Working notes on an 83-residue minibinder for a polyketide cyclase

One proline set the character of this site: a rigid, greasy residue in a loop, with a phenylalanine on either side of it in the sequence. It belonged to a polyketide cyclase from Alphaproteobacteria, possibly one domain of a longer protein, and the chain used here was as follows.

Target sequence: MASTEDVLNHHLTCFGAGDMEGVLADYTEESVMEVPDARLQGLDALRAAFTAFFADFGKGTPSFEMLRSSVNGEFAYIFWKAQTEDNDYHIGSDTFVIRDGKIVYQTFAAHIVPRN

The proline was P62. Around it lay the target's F57 and G58 at the end of a helix, the loop residues K59, G60 and T61, and F64 in a strand. Next to this patch ran a second helix carrying H10, L12, T13, G16 and A17, followed by G18 and the acidic D19. The surface was therefore mostly greasy and low, with small residues where a side chain could come close and a few polar groups at the edges.

Starting binder sequence: SKEREERRRRLEEAKRRAEEAYEKNPDNPVAQRVLKDVIAQITYILEINADDAPAIEKFLKKVEEVLEKVEKGDDEELEKFLQ

Predicted starting complex, target first:
Amino acid sequence: MASTEDVLNHHLTCFGAGDMEGVLADYTEESVMEVPDARLQGLDALRAAFTAFFADFGKGTPSFEMLRSSVNGEFAYIFWKAQTEDNDYHIGSDTFVIRDGKIVYQTFAAHIVPRN
Amino acid sequence: SKEREERRRRLEEAKRRAEEAYEKNPDNPVAQRVLKDVIAQITYILEINADDAPAIEKFLKKVEEVLEKVEKGDDEELEKFLQ
Repeated sequence: MASTEDVLNHHLTCFGAGDMEGVLADYTEESVMEVPDARLQGLDALRAAFTAFFADFGKGTPSFEMLRSSVNGEFAYIFWKAQTEDNDYHIGSDTFVIRDGKIVYQTFAAHIVPRN
Repeated sequence: SKEREERRRRLEEAKRRAEEAYEKNPDNPVAQRVLKDVIAQITYILEINADDAPAIEKFLKKVEEVLEKVEKGDDEELEKFLQ
């Protein structure tokens, strides 16, 4: 059974690699992601969300900085900032609840400012 | 660990090779597009500083395939790496 830290590392590596199949392998149909304006549940909704994330992060030369990363039991937390071709992410925050080697619940929020 | 550091070294070497290929192929727009994406992905993985051995090995295999196709001028096969 993958640990919380193992699942977080796999998620981040696959996201960085633009690997949709790898990212989605850590979720299930019961997984929920809360974003500021929506509650996303299940693999179809998460695929749509990650398609949008990859469209922004998967092109150009992104700049990324992990400001804080912590794991405590089944909880993982990251606090970061980033710059893509289209957007400045002045801050970003994700919390993950990881059970039985899967992300069962996640929050995502970021202060996003479009670039010229 | 030694294994983690070796995977980072391999990512950095892969980036160097991709940058060199990018500079050597200025008149091939398919290669330019694919290599720019690969360079960005390597850079992002290094900046995140996350380490998952199977995912990195899978990614490095993809980069090697890209570099081989660029060297052979196989633009049709390179287009398969665009999303």

The binder met this site mainly through its second helix. Y44 lay against the target's G16, F57, P62 and F64, I45 against G16 and A17, and I48 against L12 and F64. A loop then led to the third helix, where K58 formed a salt bridge with D19 and F59 rested on A17. All structures and binding effects described here were computed estimates, and only experiments could confirm them. Each variant was compared with the working design, the best found up to that point, and replaced it only if its predicted binding was better.

The first variant carried two substitutions, D37G and A50G. D37, on the second helix, had only grazed the target's G58, while A50, in the loop after that helix, sat against L12. Together they yielded a binder predicted to grip the target far less firmly than the working design, so the start was retained. G37 made no lasting contact and G50 only brushed N9 and T13. Y44 also lost F57 and P62, and E47 lost its hydrogen bond to the backbone of F64. Glycine has no side chain to fill space, which may have loosened this region, but the two changes could not be separated.

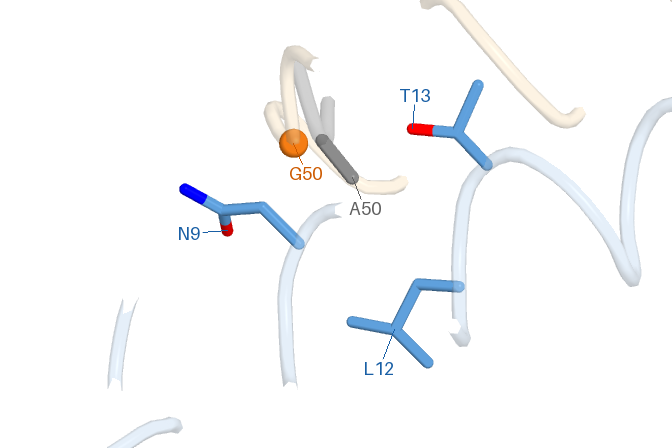
Close-up of A50G, with the old side chain gray, the new residue orange and the target's N9, L12 and T13 blue. Throughout, dashed lines are the polar contacts of just the one model drawn; some don't hold up in repeat predictions, and the text doesn't count them.

The next variant was Y44I, at the binder position facing the target's G16, F57, P62 and F64. Summary line: Y44I and predicted binding to the target. Direction: upward. I44 became part of the working design. It still touched G16, F57 and P62, though no longer F64, and the backbone of the binder's D52 now hydrogen-bonded to T13. A compact, wholly greasy side chain probably suited this patch better than a tyrosine with a polar hydroxyl.

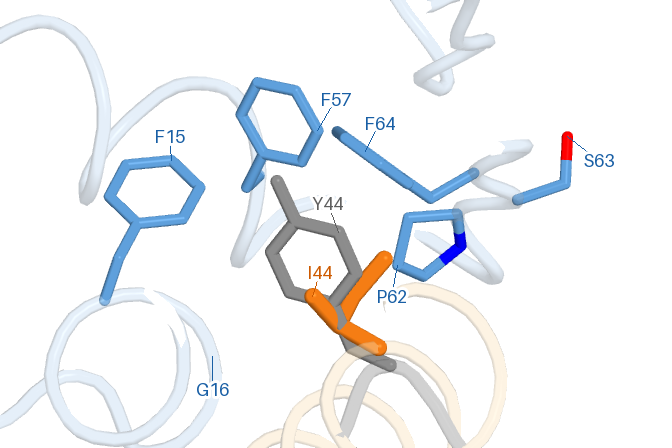
Close-up of Y44I beside the target's F15, G16, F57, P62, S63 and F64.

D52Y came next. D52, in the loop before the third helix, lay against the target's H10 and T13, and its backbone held the hydrogen bond to T13. The D52Y variant's predicted affinity for the target decreased by a wide margin, and D52 was kept. The model found no placement it could trust, so there were no new contacts to read. Tyrosine is bulkier than aspartate and lacks its negative charge, and either difference could have mattered.

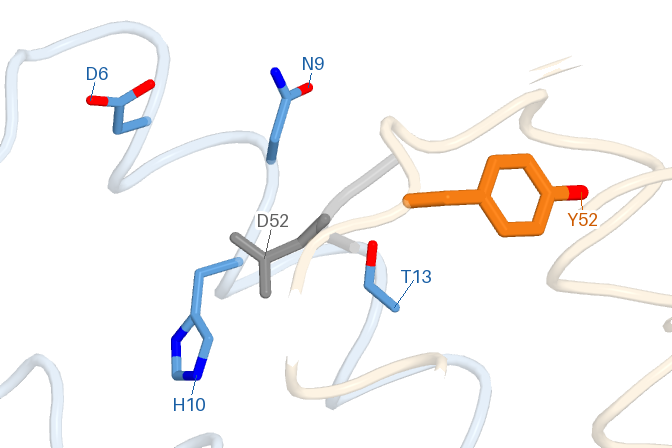
Close-up of D52Y, laid onto the earlier design's pose, with the target's D6, N9, H10 and T13.

K36L changed a residue early in the second helix, where the lysine came just within reach of the target's G60. The K36L variant was scored against the working design, and its predicted binding was judged much worse. K36 stayed. The binder no longer had a reliable position on the target. Leucine gives up lysine's charge and polarity at the edge of the site, a possible cause, although the slight original contact did not explain so large a drop.

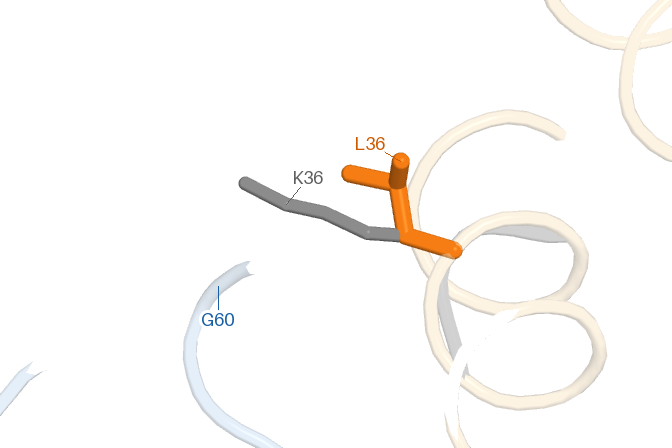
Close-up of K36L, laid onto the earlier design's pose, with the target's G60.

I45F was then made on the second helix, where I45 rested against the target's G16 and A17. Following I45F, this binder was expected to bind the target far more weakly, and the isoleucine was restored. No dependable pose came out of the prediction. The likely difficulty was size: a flat aromatic ring asks for more room than isoleucine.

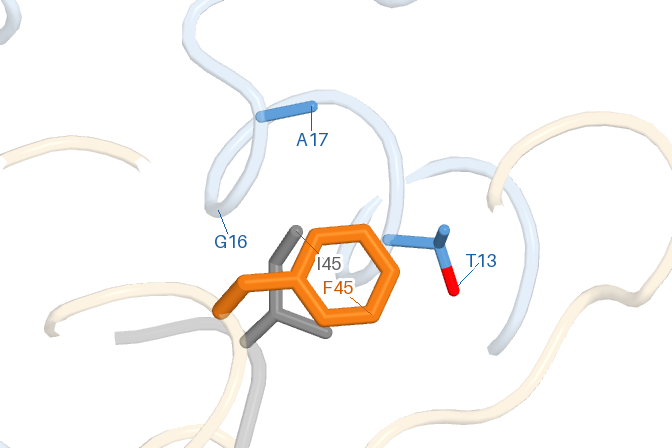
Close-up of I45F with the target's T13, G16 and A17.

A55H altered the start of the third helix, where A55 touched the target's T13. Mutant A55H; the predicted target binding was greatly diminished, and A55 remained in the working design. Once again the model could not settle the binder on the site. Histidine is much larger than alanine and probably crowded a close approach.

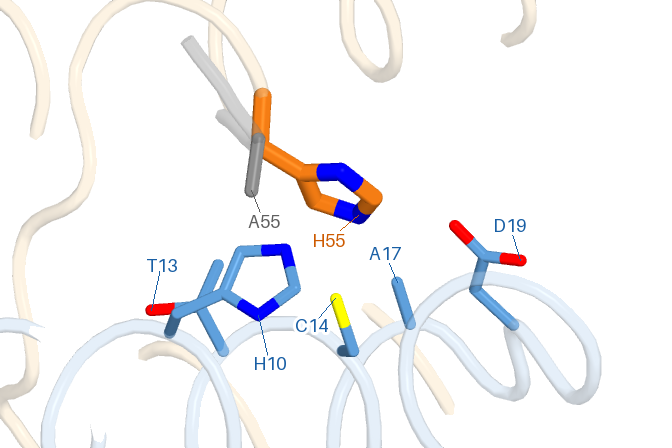
Close-up of A55H with the target's H10, T13, C14, A17 and D19.

The following variant paired K36L with E47M. K36 still only grazed the target's G60, while E47, on the second helix, lay against F64 and hydrogen-bonded to its backbone. The pair yielded a binder predicted to hold the target far less firmly than the working design, and neither change was kept. The placement was unreliable. K36L had already failed alone to the same broad degree, so this result said little about methionine at position 47.

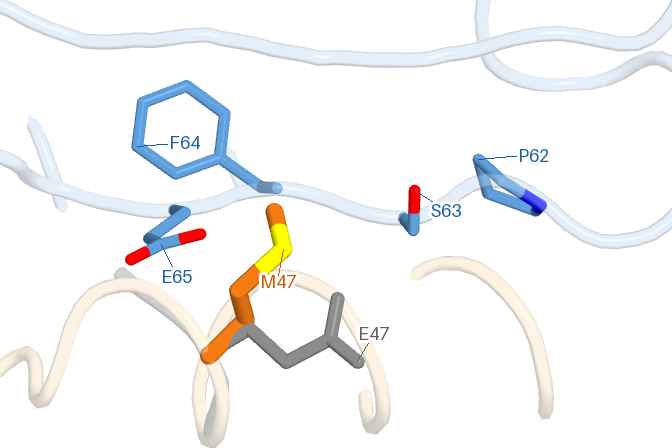
Close-up of E47M, laid onto the earlier design's pose, with the target's P62, S63, F64 and E65.

D52A returned to the loop residue that lay against the target's H10 and T13 and bonded to T13 through its backbone. Summary line: D52A and predicted binding to the target. Direction: steeply downward. The aspartate was kept. No trustworthy pose remained. Alanine is small, so bulk could not be the whole objection to changes here; the loss of negative charge near H10 was a more plausible common factor.

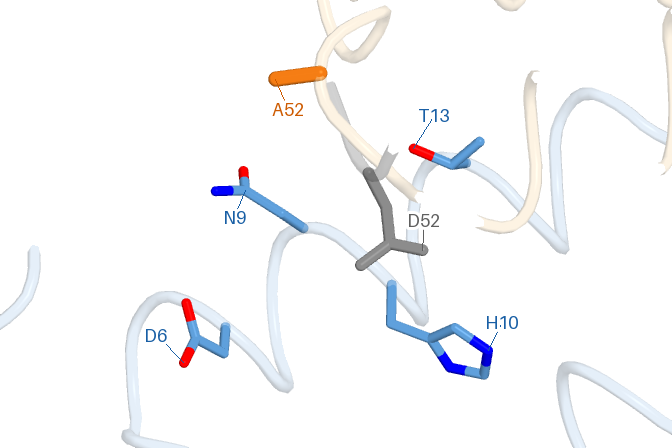
Close-up of D52A, laid onto the earlier design's pose, with the target's D6, N9, H10 and T13.

I44K and I45W were introduced together. I44 lay against the target's G16, F57 and P62, and I45 against G16 and A17. The double variant's predicted affinity for the target fell sharply, and both isoleucines stayed. The binder had no well-defined position. A charged lysine facing a greasy patch and a large tryptophan over small residues were both likely handicaps, but their shares could not be told apart.

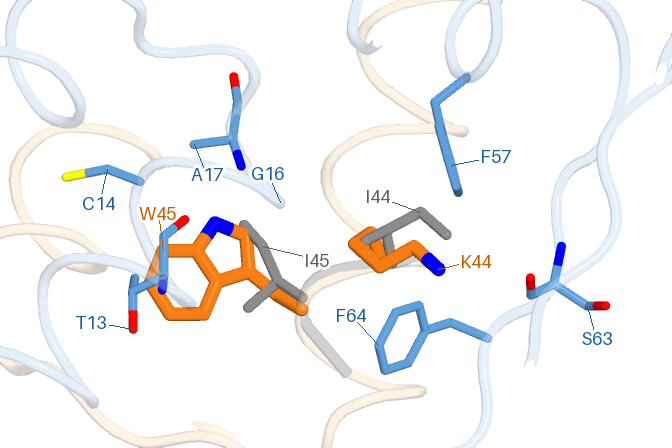
Close-up of I44K and I45W, laid onto the earlier design's pose, with the target's T13, C14, G16, A17, F57, S63 and F64.

A50K and D52V were also made as a pair, both in the loop. A50 sat against the target's L12; D52 touched H10 and T13 and kept its backbone bond to T13. This variant was scored against the working design, and its predicted binding was judged much worse, so the loop was left unchanged. The prediction offered no firm pose. Lysine put bulk and charge near a greasy leucine, and valine removed the aspartate's charge; either could have contributed.

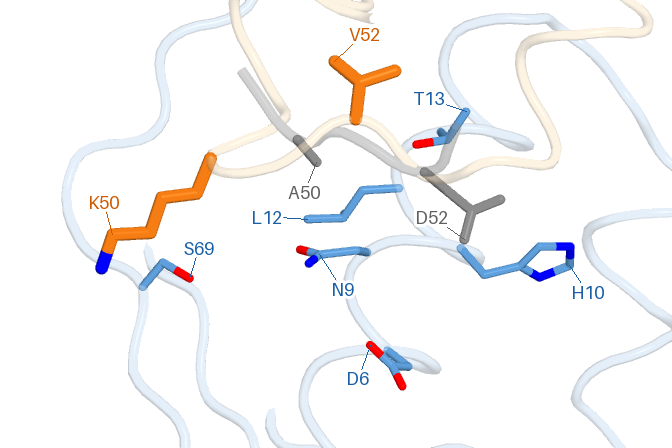
Close-up of D52V and A50K with the target's D6, N9, H10, L12, T13 and S69.

Q41V changed a second-helix residue that rested against the target's A17. Following Q41V, this binder was expected to bind the target far more weakly, and Q41 was kept. The binder had moved to a different pose, with V41 now against the target's A48. Valine is shorter and greasy, and the loss of glutamine's polar group may have weakened the original placement.

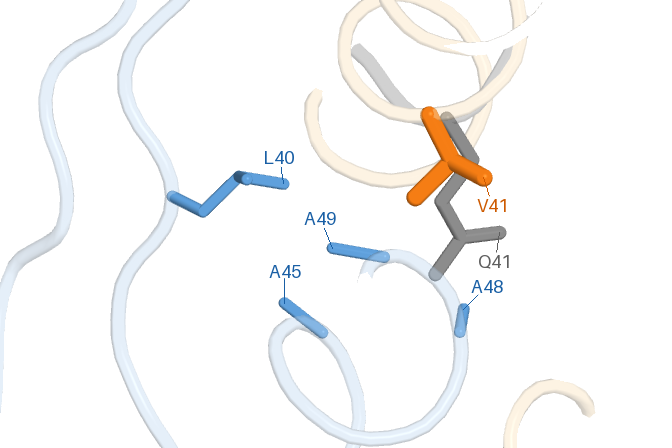
Close-up of Q41V, with the old binder laid onto the new pose, showing the target's L40, A45, A48 and A49.

Q41R tried a longer, charged side chain at the same place beside the target's A17. Mutant Q41R; the predicted target binding was enhanced, and R41 joined the working design. It reached both A17 and G18, while the binder's A40 now also touched G58. Arginine's length and positive charge probably suited this stretch, which leads to the acidic D19.

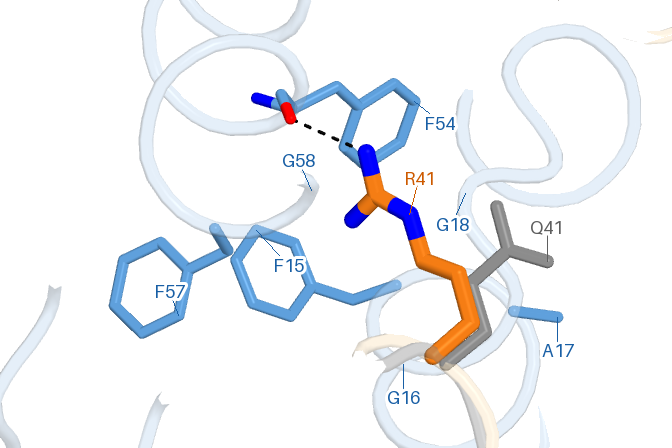
Close-up of Q41R with the target's F15, G16, A17, G18, F54, F57 and G58.

A50L enlarged the loop alanine that sat against the target's L12. It yielded a binder predicted to grip the target less firmly than the working design, and A50 was retained. L50 made no steady contact. The neighboring N49 gained a hydrogen bond to N9 and touched N9 and L12, but D52 lost its backbone bond to T13. Leucine was probably too large for the space alanine had filled.

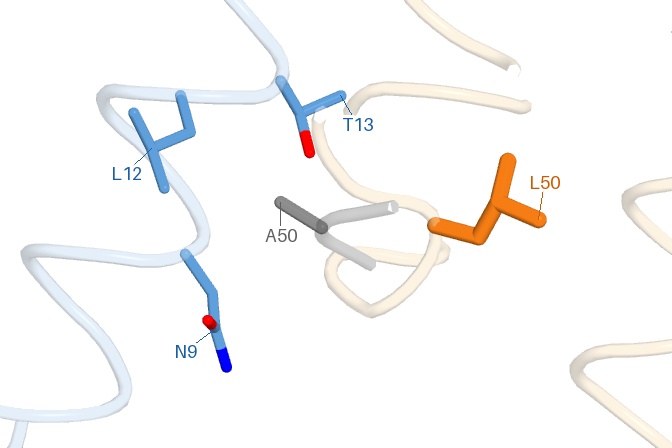
Close-up of A50L with the target's N9, L12 and T13.

R41E reversed the charge of the second-helix residue lying along the target's A17 and G18. Summary line: R41E and predicted binding to the target. Direction: steeply downward. R41 stayed. The model lost any reliable placement. A negative side chain near D19 was probably unfavorable, since like charges repel.

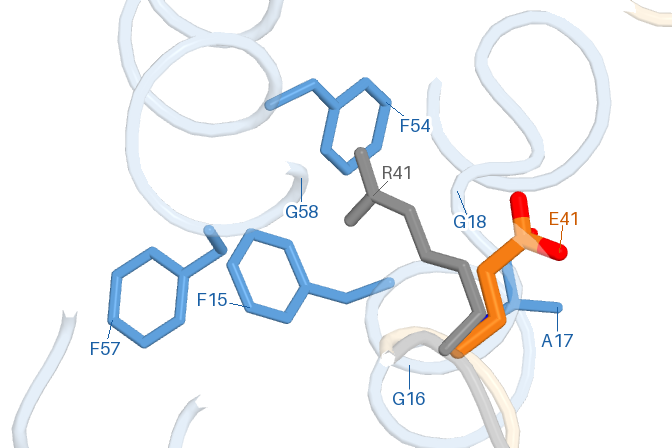
Close-up of R41E with the target's F15, G16, A17, G18, F54, F57 and G58.

A55N put a polar side chain at the start of the third helix, where A55 touched the target's T13. The A55N variant's predicted affinity for the target decreased, and the alanine was kept. N55 hydrogen-bonded to H10, and E47 now touched S63, but the alanine's contact with T13 was gone. The new bond evidently did not make up for the change, perhaps because asparagine is bulkier.

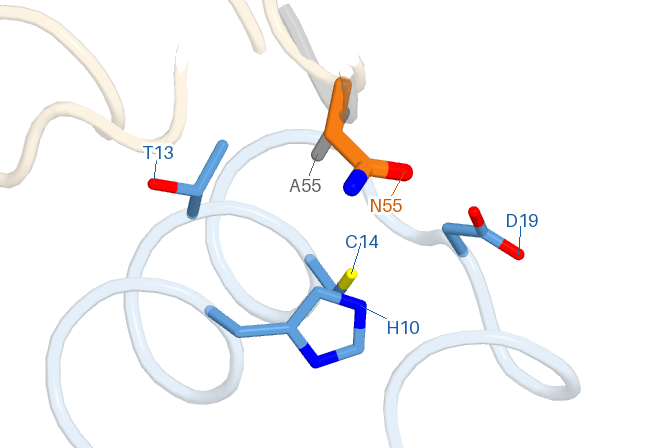
Close-up of A55N with the target's H10, T13, C14 and D19.

I48Y changed the second-helix residue resting on the target's L12 and F64. The I48Y variant was scored against the working design, and its predicted binding was judged much worse. I48 was restored. Y48 kept L12 and F64 and added F15, and R41 reached G16, while D52 lost its backbone bond to T13. Tyrosine's size may have shifted the fit, but these contacts did not account for so large a fall.

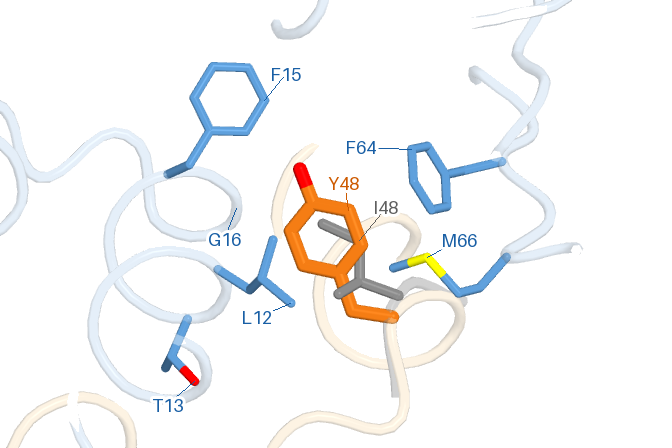
Close-up of I48Y with the target's L12, T13, F15, G16, F64 and M66.

A40N and E47A were made together on the second helix. A40 touched the target's G58 and P62; E47 lay against F64 and hydrogen-bonded to its backbone. Following A40N and E47A, this binder was expected to bind the target more strongly, and both entered the working design. N40 kept P62 and hydrogen-bonded to the backbone of G60, K36 gained a hydrogen bond to T61, and A47 still rested on F64 without the glutamate's bond. The new polar contacts probably helped, but the pair was never split, so neither change could be credited alone.

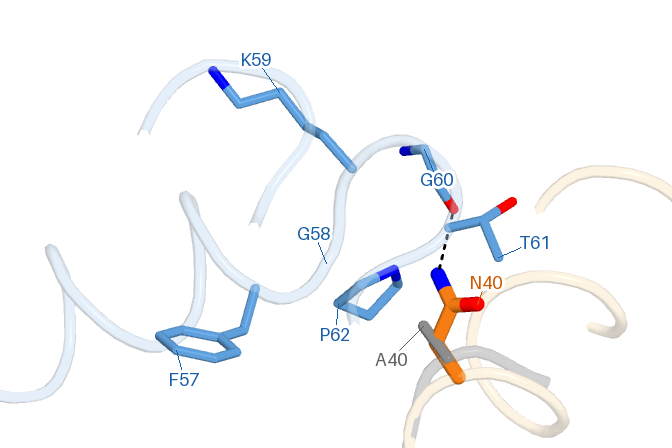
Close-up of A40N with the target's F57, G58, K59, G60, T61 and P62.

R10K and P54E changed residues on the first and third helices, neither in steady contact with the target. Mutant R10K, P54E; the predicted target binding was preserved, at about the same level, and the working design was left as it was. K10 and E54 did not reach the target either, which fits the lack of effect.

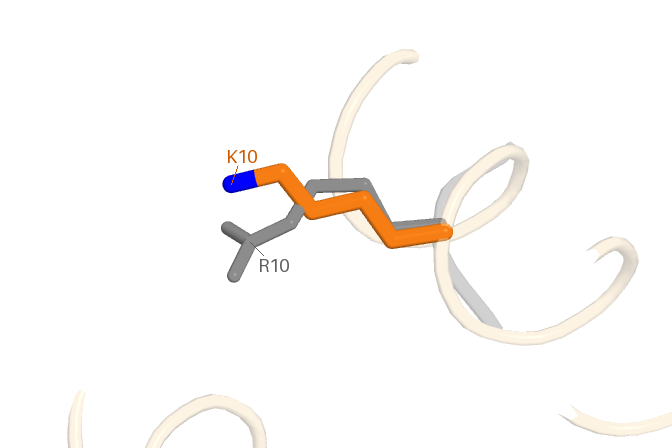
Close-up of R10K, where no target residue is close enough to be drawn.

The overall best was therefore the design carrying A40N, Q41R, Y44I and E47A, predicted to bind far better than the start.

Final binder sequence: SKEREERRRRLEEAKRRAEEAYEKNPDNPVAQRVLKDVINRITIILAINADDAPAIEKFLKKVEEVLEKVEKGDDEELEKFLQ

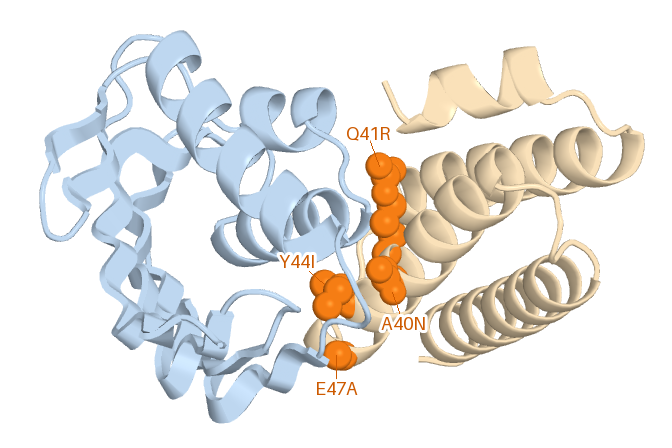
The whole final complex, with the target pale blue, the binder pale orange and the side chains that differ from the start shown as orange spheres.

Taken together, the predictions favored a binder whose second helix lies close to the target, greasy at its center and polar at its edge. At the center, I44 met G16, F57 and P62, I45 met G16 and A17, and I48 met L12 and F64. Compact aliphatic side chains were favored there: phenylalanine at 45 and tyrosine at 48 each did much worse, and lysine at 44 failed only in company with tryptophan at 45.

Toward the loop around G60, K36 and N40 supplied hydrogen bonds, to T61 and to the backbone of G60. Keeping the lysine was favored; the asparagine was promising but was tested only alongside E47A. Position 47 tolerated alanine in that pair, so its glutamate was not essential there.

At position 41, the predictions favored a long, positive side chain. In the final model R41 touched A17 and G18 and also hydrogen-bonded to the backbone of A17, while valine and glutamate both did much worse. Nearby, K58 kept its salt bridge with D19 and F59 its contact with A17; neither was varied, so their importance remained an inference.

Small residues were favored at 50 and 55, against L12 and T13, where every larger side chain tried came with a loss, though lysine at 50 was tested only with D52V. Aspartate was favored at 52, beside H10 and T13, since no uncharged replacement held up. The changes to avoid were bulk where the helices approach closely, charge against the greasy center, and a negative side chain at position 41.